The target is the acyl carrier protein of Paenibacillus.

Target sequence: MMNNGEVYAIIIEAAEAYNSEGDIDAPIDYSQGKETPLYGKDGVLDSLALVNFVVLLEQQLEDHFDVNIQIVSDKAMSQKTSPFLTIGTLSDFVESLIRDNVCSR

Starting binder: RRREAREIRRIFRKEFRAALKKFRRRVRRSDGRVGFDAVRELIRSFLRRAKRTFRSDPDIRDDELRRLALIFLLIFENR

Here is the predicted structure of the unmutated complex.
């Protein structure tokens, strides 16, 4: 069962881990919370950096929930609003993935 | 067995992320000019590696290959 804010906290931990790694252009500044832009017009991540971050997040999600959560998926590509735009949209999308994955097991 | 799949995924993710960072440095060194051969090499290299890495579990292998195809579409079709 998933607690409120649990996914958001994991995303912040992933951003901190990402920021501590070498070979990044700019750190993710999550001071805006869920409104923090990630990818797109105002986001700090280009497509290569976005995928790098998302794969890091997938590892942390598997460590935490003990299930393989694939964020880059057909579901992500078919969303009306891109899940990658902000920390908030990503958090909401990941919560939906976890809910679907855990419940269907 | 499930623990084995998790560890294999962890290693694959780590290697993939390292390769993406290296490729991104290459793109920046070339002032954004990356030829189709370099893109093709990256894609082929990781599709081949995924097939090998996950060969013992065809369901996981097929999932990872499908995901890699979507990842590369995200990276290169959207620019």
């Amino acid at each position: 069962m998933m607690n409120n804010g649990e996914v958001y906290a994991i995303i912040i931990e992933a951003a901190e881990a990402y920021n501590s790694e070498g070979d990044i252009d700019a750190p993710i500044d999550y001071s805006q919370g869920k409104e923090t832009p990630l990818y797109g017009k105002d986001g700090v991540l280009d497509s290569l950096a976005l995928v790098n971050f998302v794969v890091l997040l997938e590892q942390q999600l598997e460590d935490h929930f003990d299930v393989n959560i694939q964020i880059v998926s057909d579901k992500a590509m078919s969303q009306k609003t891109s899940p990658f735009l902000t920390i908030g949209t990503l958090s909401d999308f990941v919560e939906s993935l976890i809910r679907d994955n855990v419940c269907s097991r | 067995r499930r623990r084995e799949a998790r560890e294999i995924r962890r290693i694959f993710r780590k290697e993939f992320r390292a390769a993406l960072k290296k490729f991104r440095r290459r793109v920046r060194r070339s002032d954004g000019r990356v030829g189709f051969d370099a893109v093709r090499e990256l894609i082929r290299s990781f599709l081949r590696r995924a097939k090998r890495t996950f060969r013992s579990d065809p369901d996981i292998r097929d999932d990872e290959l499908r995901r890699l195809a979507l990842i590369f579409l995200l990276i290169f079709e959207n620019r």

All structures and binding effects here are computed rather than measured, so they may be mistaken.

What happens when the starting binder, the initial reference, takes R9I and K21P? Predicted affinity falls sharply. In the reference, these helix 1 residues form salt bridges with target E62 and E21, respectively. Both charges go, and proline may disturb the helix, but the mutant cannot be placed reliably on the target.

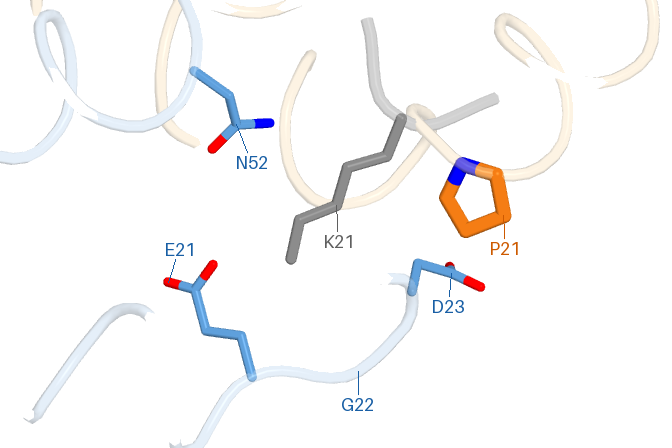
K21P overlaid on the reference pose, with the old side chain gray, the new one orange, and target E21, G22, D23 and N52 blue. Only one of the repeated predictions is pictured each time, with dashes for its possible hydrogen bonds; the text follows the consensus of the predictions, so the two can differ.

How does the binder respond to R6Q and R28L? Computed binding goes far down, leaving no dependable pose. The arginines pair with target D66 and D25 near opposite ends of helix 1, so neutral replacements may loosen both ends.

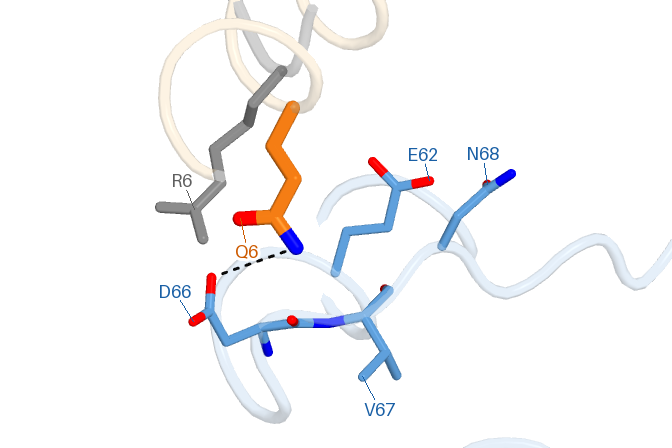
R6Q beside target E62, D66 and N68.

What about R13Q with L70F? The predicted effect is strongly negative. Binder R13 forms a salt bridge with target E62 and hydrogen bonds with Q59 and N68, while L70 rests against target S73 and D74. Glutamine lacks arginine's charge and reach, and phenylalanine adds bulk, though the mutant's contacts are uncertain.

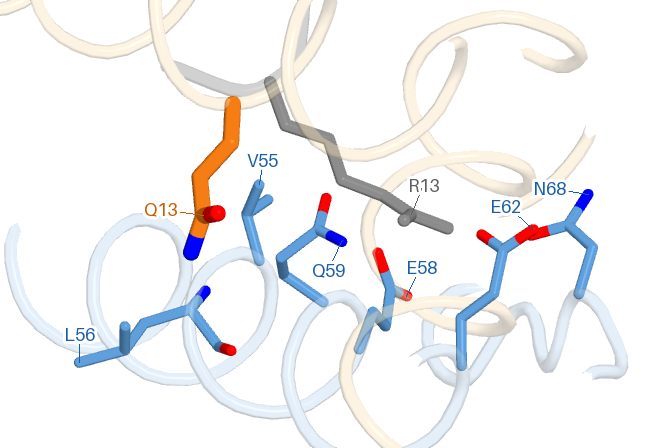
R13Q on the reference pose, near target Q59, E62 and N68.

What do R6Y and R67E do? Predicted affinity decreases greatly, and no clear binding mode emerges. Tyrosine cannot keep the salt bridge to target D66, and glutamate would probably repel target E58, the partner of binder R67.

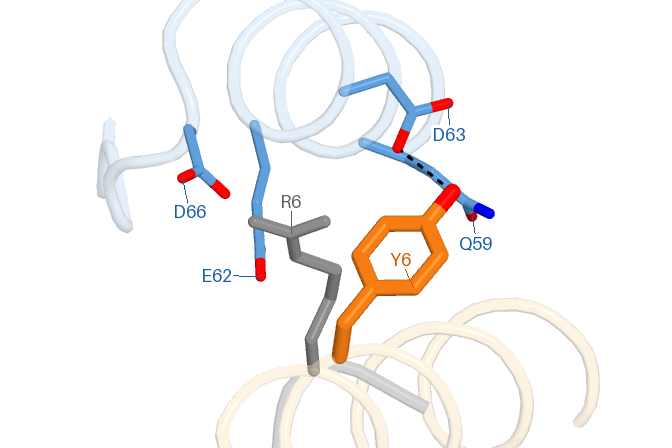
R6Y with target E62, D63 and D66.

How does the R24N and E64K mutant fare? Its predicted affinity falls steeply, and its placement is unclear. Binder R24 bridges target D25 and D46, which a short, neutral asparagine is unlikely to manage. Binder E64 only grazes the target, but its part cannot be separated.

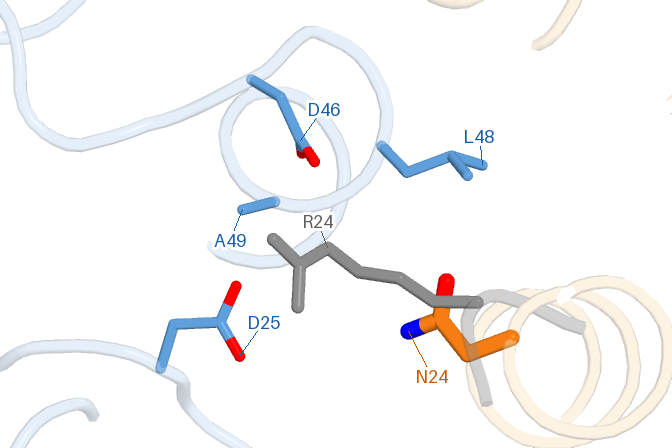
R24N on the reference pose, near target D25, D46 and L48.

What follows from R17E and K21D? Computed binding goes down heavily, with no trustworthy pose. Both original residues pair with target E21, and R17 also hydrogen bonds to target N52. The new acids would probably be repelled by target E21 and D23.

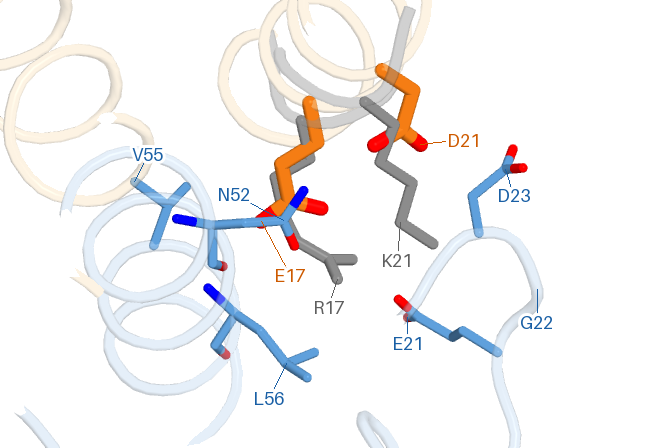
R17E and K21D on the reference pose, by target E21, D23 and N52.

And R2D together with L20H? The predicted effect is very negative. R2D removes a positive charge near target R105, which seems harmless, while L20H puts a polar ring where leucine meets target V51. Poorer packing is plausible, but the mutant's position is unresolved.

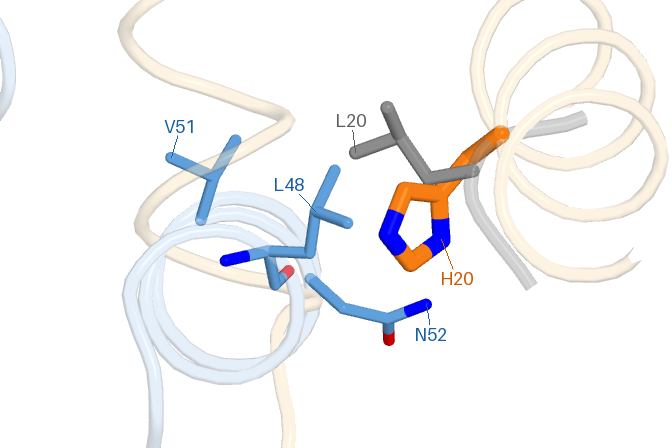
L20H on the reference pose, among target L48, V51 and N52.

What is the effect of R9S and K21G? Predicted affinity decreases sharply, again without a reliable structure for the complex. Glycine, like proline, tends to destabilize helices, and both mutants at this pair of positions give up the charges facing target E62 and E21.

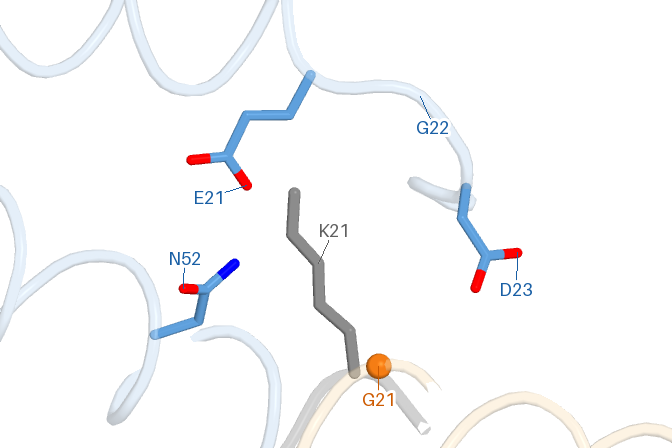
K21G beside target E21, G22 and D23.

How do R17K and R66Y compare with the reference? Computed binding goes far down. Lysine keeps the charge but may not reproduce arginine's hydrogen bonds to target N52. Binder R66 only brushes target D74, yet with both changed and no settled pose, the cause stays open.

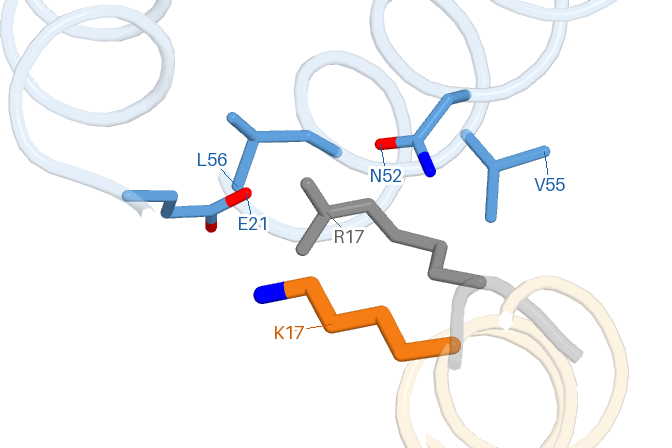
R17K on the reference pose, near target E21, N52 and V55.

What comes of L20S and F23L? Predicted affinity falls a long way. Binder L23 still touches target L48, and F16 now reaches target V51, but S20 trades leucine's contact with V51 for a hydrogen bond to target N52. The smaller side chains probably cover this hydrophobic patch less well.

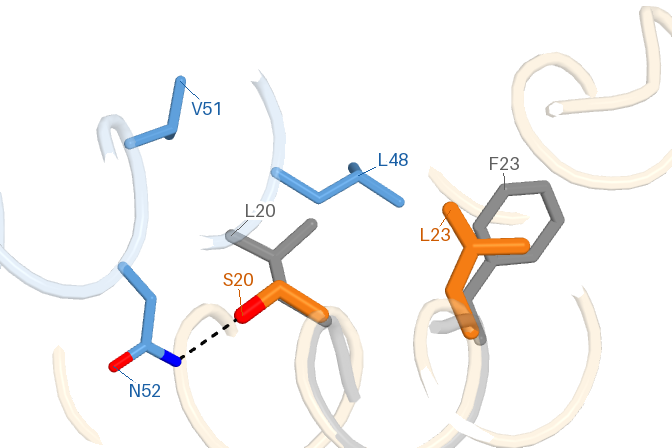
L20S and F23L with target L48, V51 and N52.

What if helix 3 carries D63A and L74Q? The predicted effect is large and negative. Binder position 63 has little contact before or after. Q74 stays against target M77 but loses leucine's contact with target V51, suggesting that a polar amide suits this site poorly.

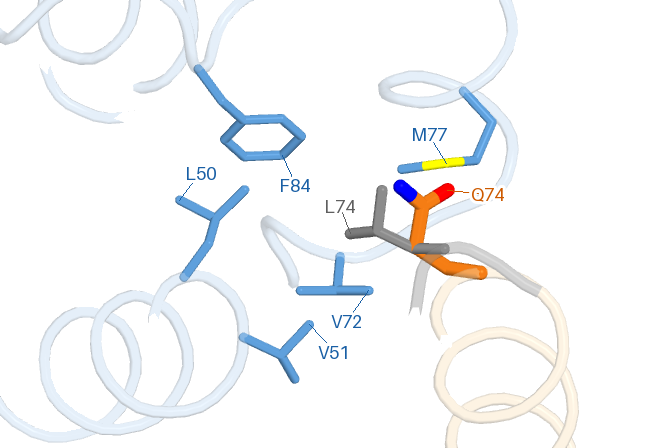
L74Q among target V51, V72, M77 and F84.

What results from R13V and R17L? Predicted affinity decreases greatly. Both new side chains still touch target V55, but the salt bridges to target E62 and E21 vanish, along with the hydrogen bonds to Q59, N68 and N52. Nonpolar contact alone apparently cannot replace these arginines.

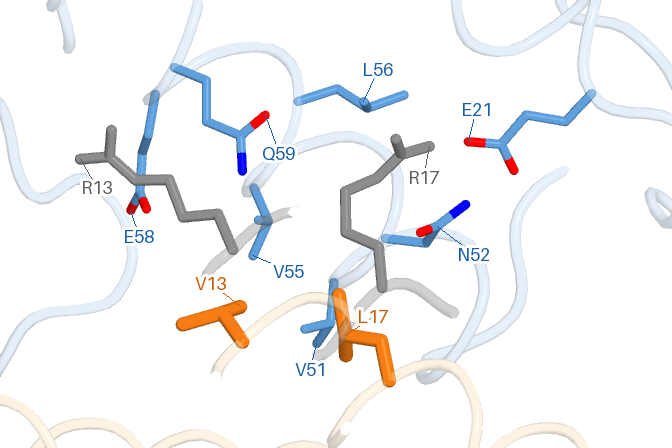
R13V and R17L facing target E21, N52, V55 and Q59.

How does L20Q perform alongside D63E? Computed binding goes down steeply, and the docking is uncertain. D63E keeps the charge at a marginal contact, whereas L20Q again sets a polar group by target V51. That fits a preference for nonpolar residues there, although position 20 is never changed alone.

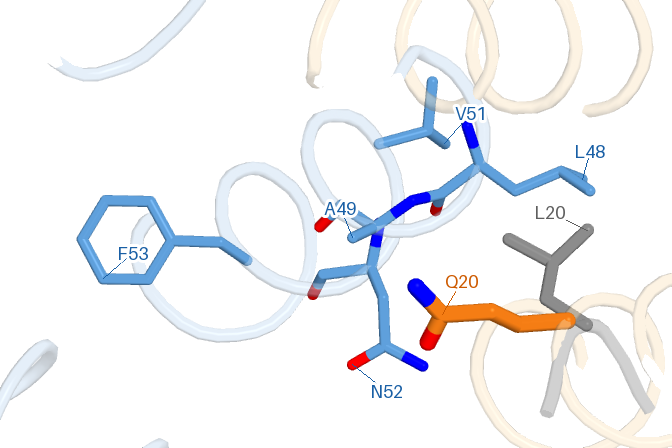
L20Q on the reference pose, near target L48, V51 and N52.

What happens with N78L and R79Q at the binder's tail? Predicted affinity rises, and this mutant replaces the starting binder as the reference. The old residues scarcely engage the target, but L78 makes a backbone hydrogen bond to target Y39, and Q79 hydrogen bonds to target S47. Binder L74 also gains contact with target V72. A backbone bond does not require leucine, so the tail may simply sit better.

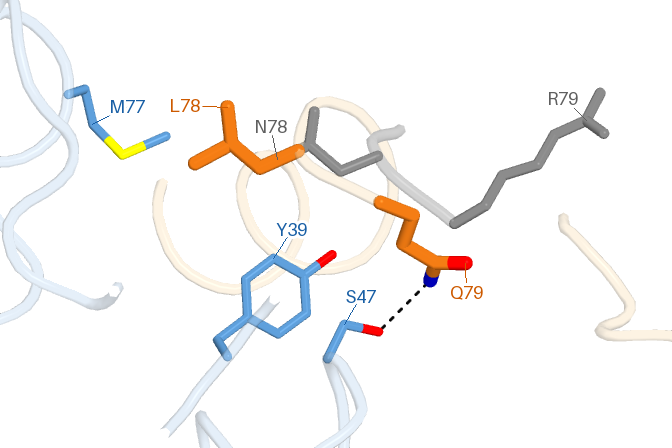
N78L and R79Q with target Y39, S47 and M77.

What do R9D and E64K do to this new reference? Their predicted effect is strongly negative. Binder D9 hydrogen bonds to target N68, but the former salt bridge with target E62 becomes a meeting of like charges. K64 stays peripheral, so that repulsion is the likelier cause.

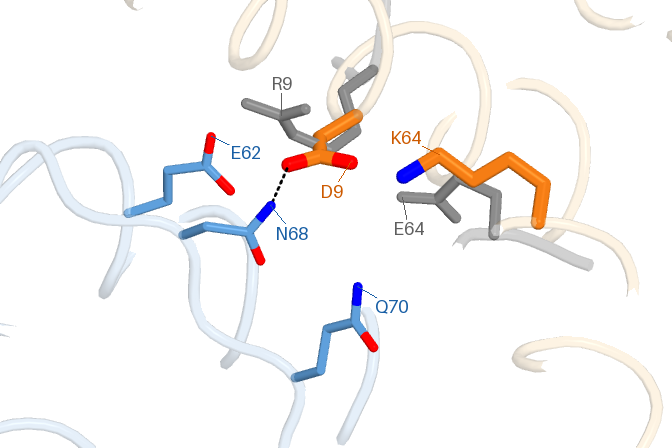
R9D and E64K near target E62, N68 and Q70.

How about L70A with I71P? Predicted affinity falls sharply. Alanine loses most of leucine's packing along target V72, S73 and D74, and position 71 shifts from target V51 and V72 to V55. The salt bridge from binder R67 to target E58 also disappears, perhaps because proline distorts helix 3.

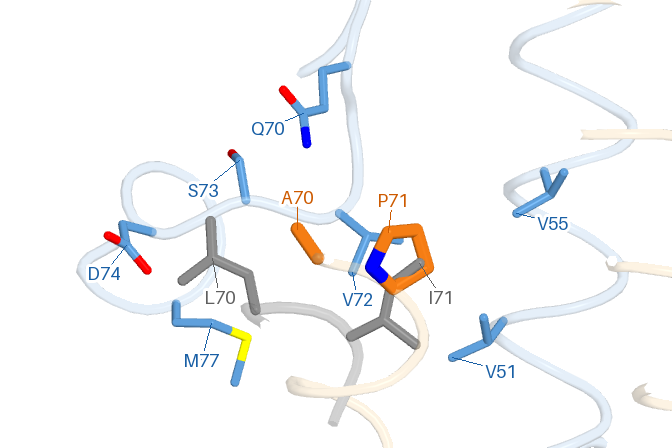
L70A and I71P with target V51, V55, V72 and S73.

What do R67N and I71Y bring? Predicted affinity increases, and both mutations join the reference. N67 gives up the salt bridge to target E58 but hydrogen bonds to target Q70. Y71 keeps isoleucine's contacts with target V51 and V72, adds V55 and E58, and hydrogen bonds to E58 and Q70. A ring with a polar tip seems suited to this border between nonpolar and polar surface, though neither mutation is tested alone.

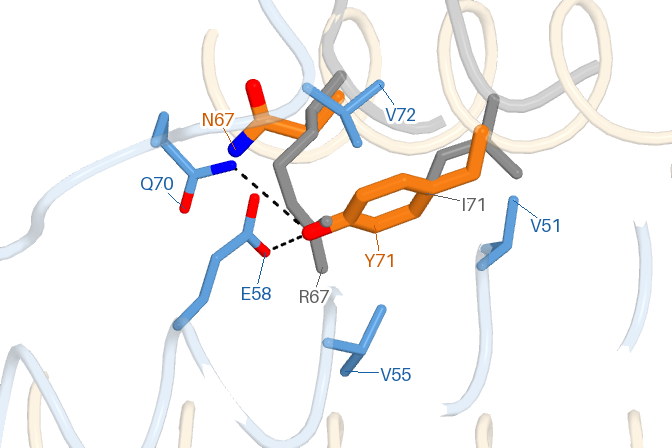
R67N and I71Y among target V51, V55, E58, Q70 and V72.

What is the result of R6K and R28Y? Computed binding goes far down, so the reference stands. K6 retains the salt bridge to target D66, while Y28 exchanges the one to target D25 for a hydrogen bond to D46 and packing against D46 and L48. Binder R10 also loses its pairing with target D63. The lost charge pairs may outweigh the new contacts.

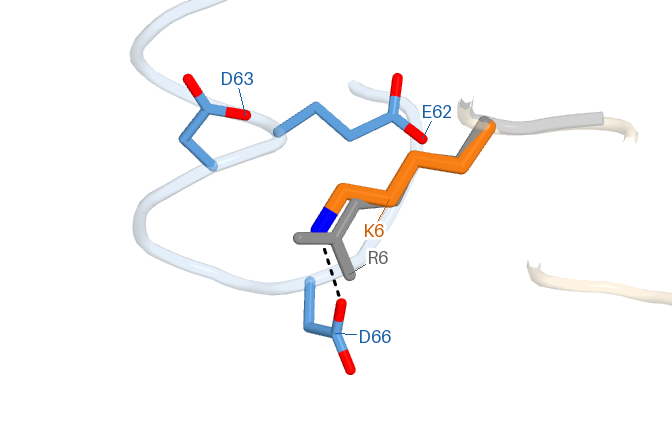
R6K beside target E62, D63 and D66.

Which design comes out best? It is the starting binder with R67N, I71Y, N78L and R79Q, and its interface is confidently predicted. The tail's hydrogen bonds to target Y39 and S47 are no longer evident in it, and binder L78 lies against target M77.

Final binder: RRREAREIRRIFRKEFRAALKKFRRRVRRSDGRVGFDAVRELIRSFLRRAKRTFRSDPDIRDDELRNLALYFLLIFELQ

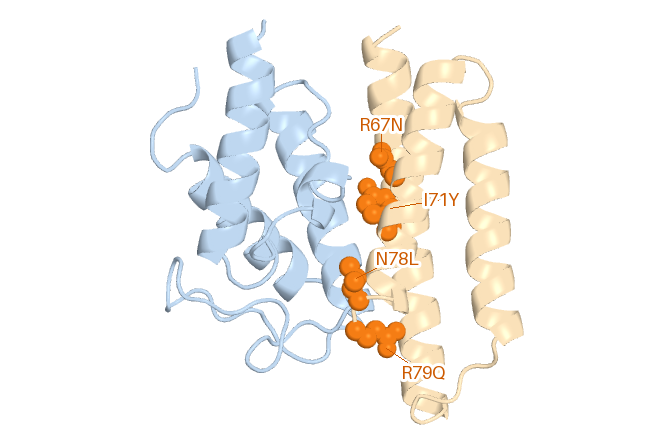
The final complex, with the target pale blue, the binder pale orange and the mutated side chains as orange spheres.

What does this target want from a binder? The predictions favor long, positive side chains along helix 1. Binder R6, R9, R10 and R13 face target E62, D63 and D66, while binder R17, K21, R24, R25 and R28 face target E21, D23, D25 and D46. R13 and R17 combine charge with hydrogen bonding and packing.

They also favor nonpolar residues at binder positions 20, 23, 70 and 74, covering target L48, V51 and V72. The predicted gains come from Y71 with N67, which link that patch to target E58 and Q70, and from L78 with Q79 in the tail.

Because the mutations come in pairs, rules for single positions remain inferences. The predictions argue against removing or reversing the helix 1 charges that meet target acids, placing polar groups at binder positions 20 and 74, and putting proline or glycine within the contact helices.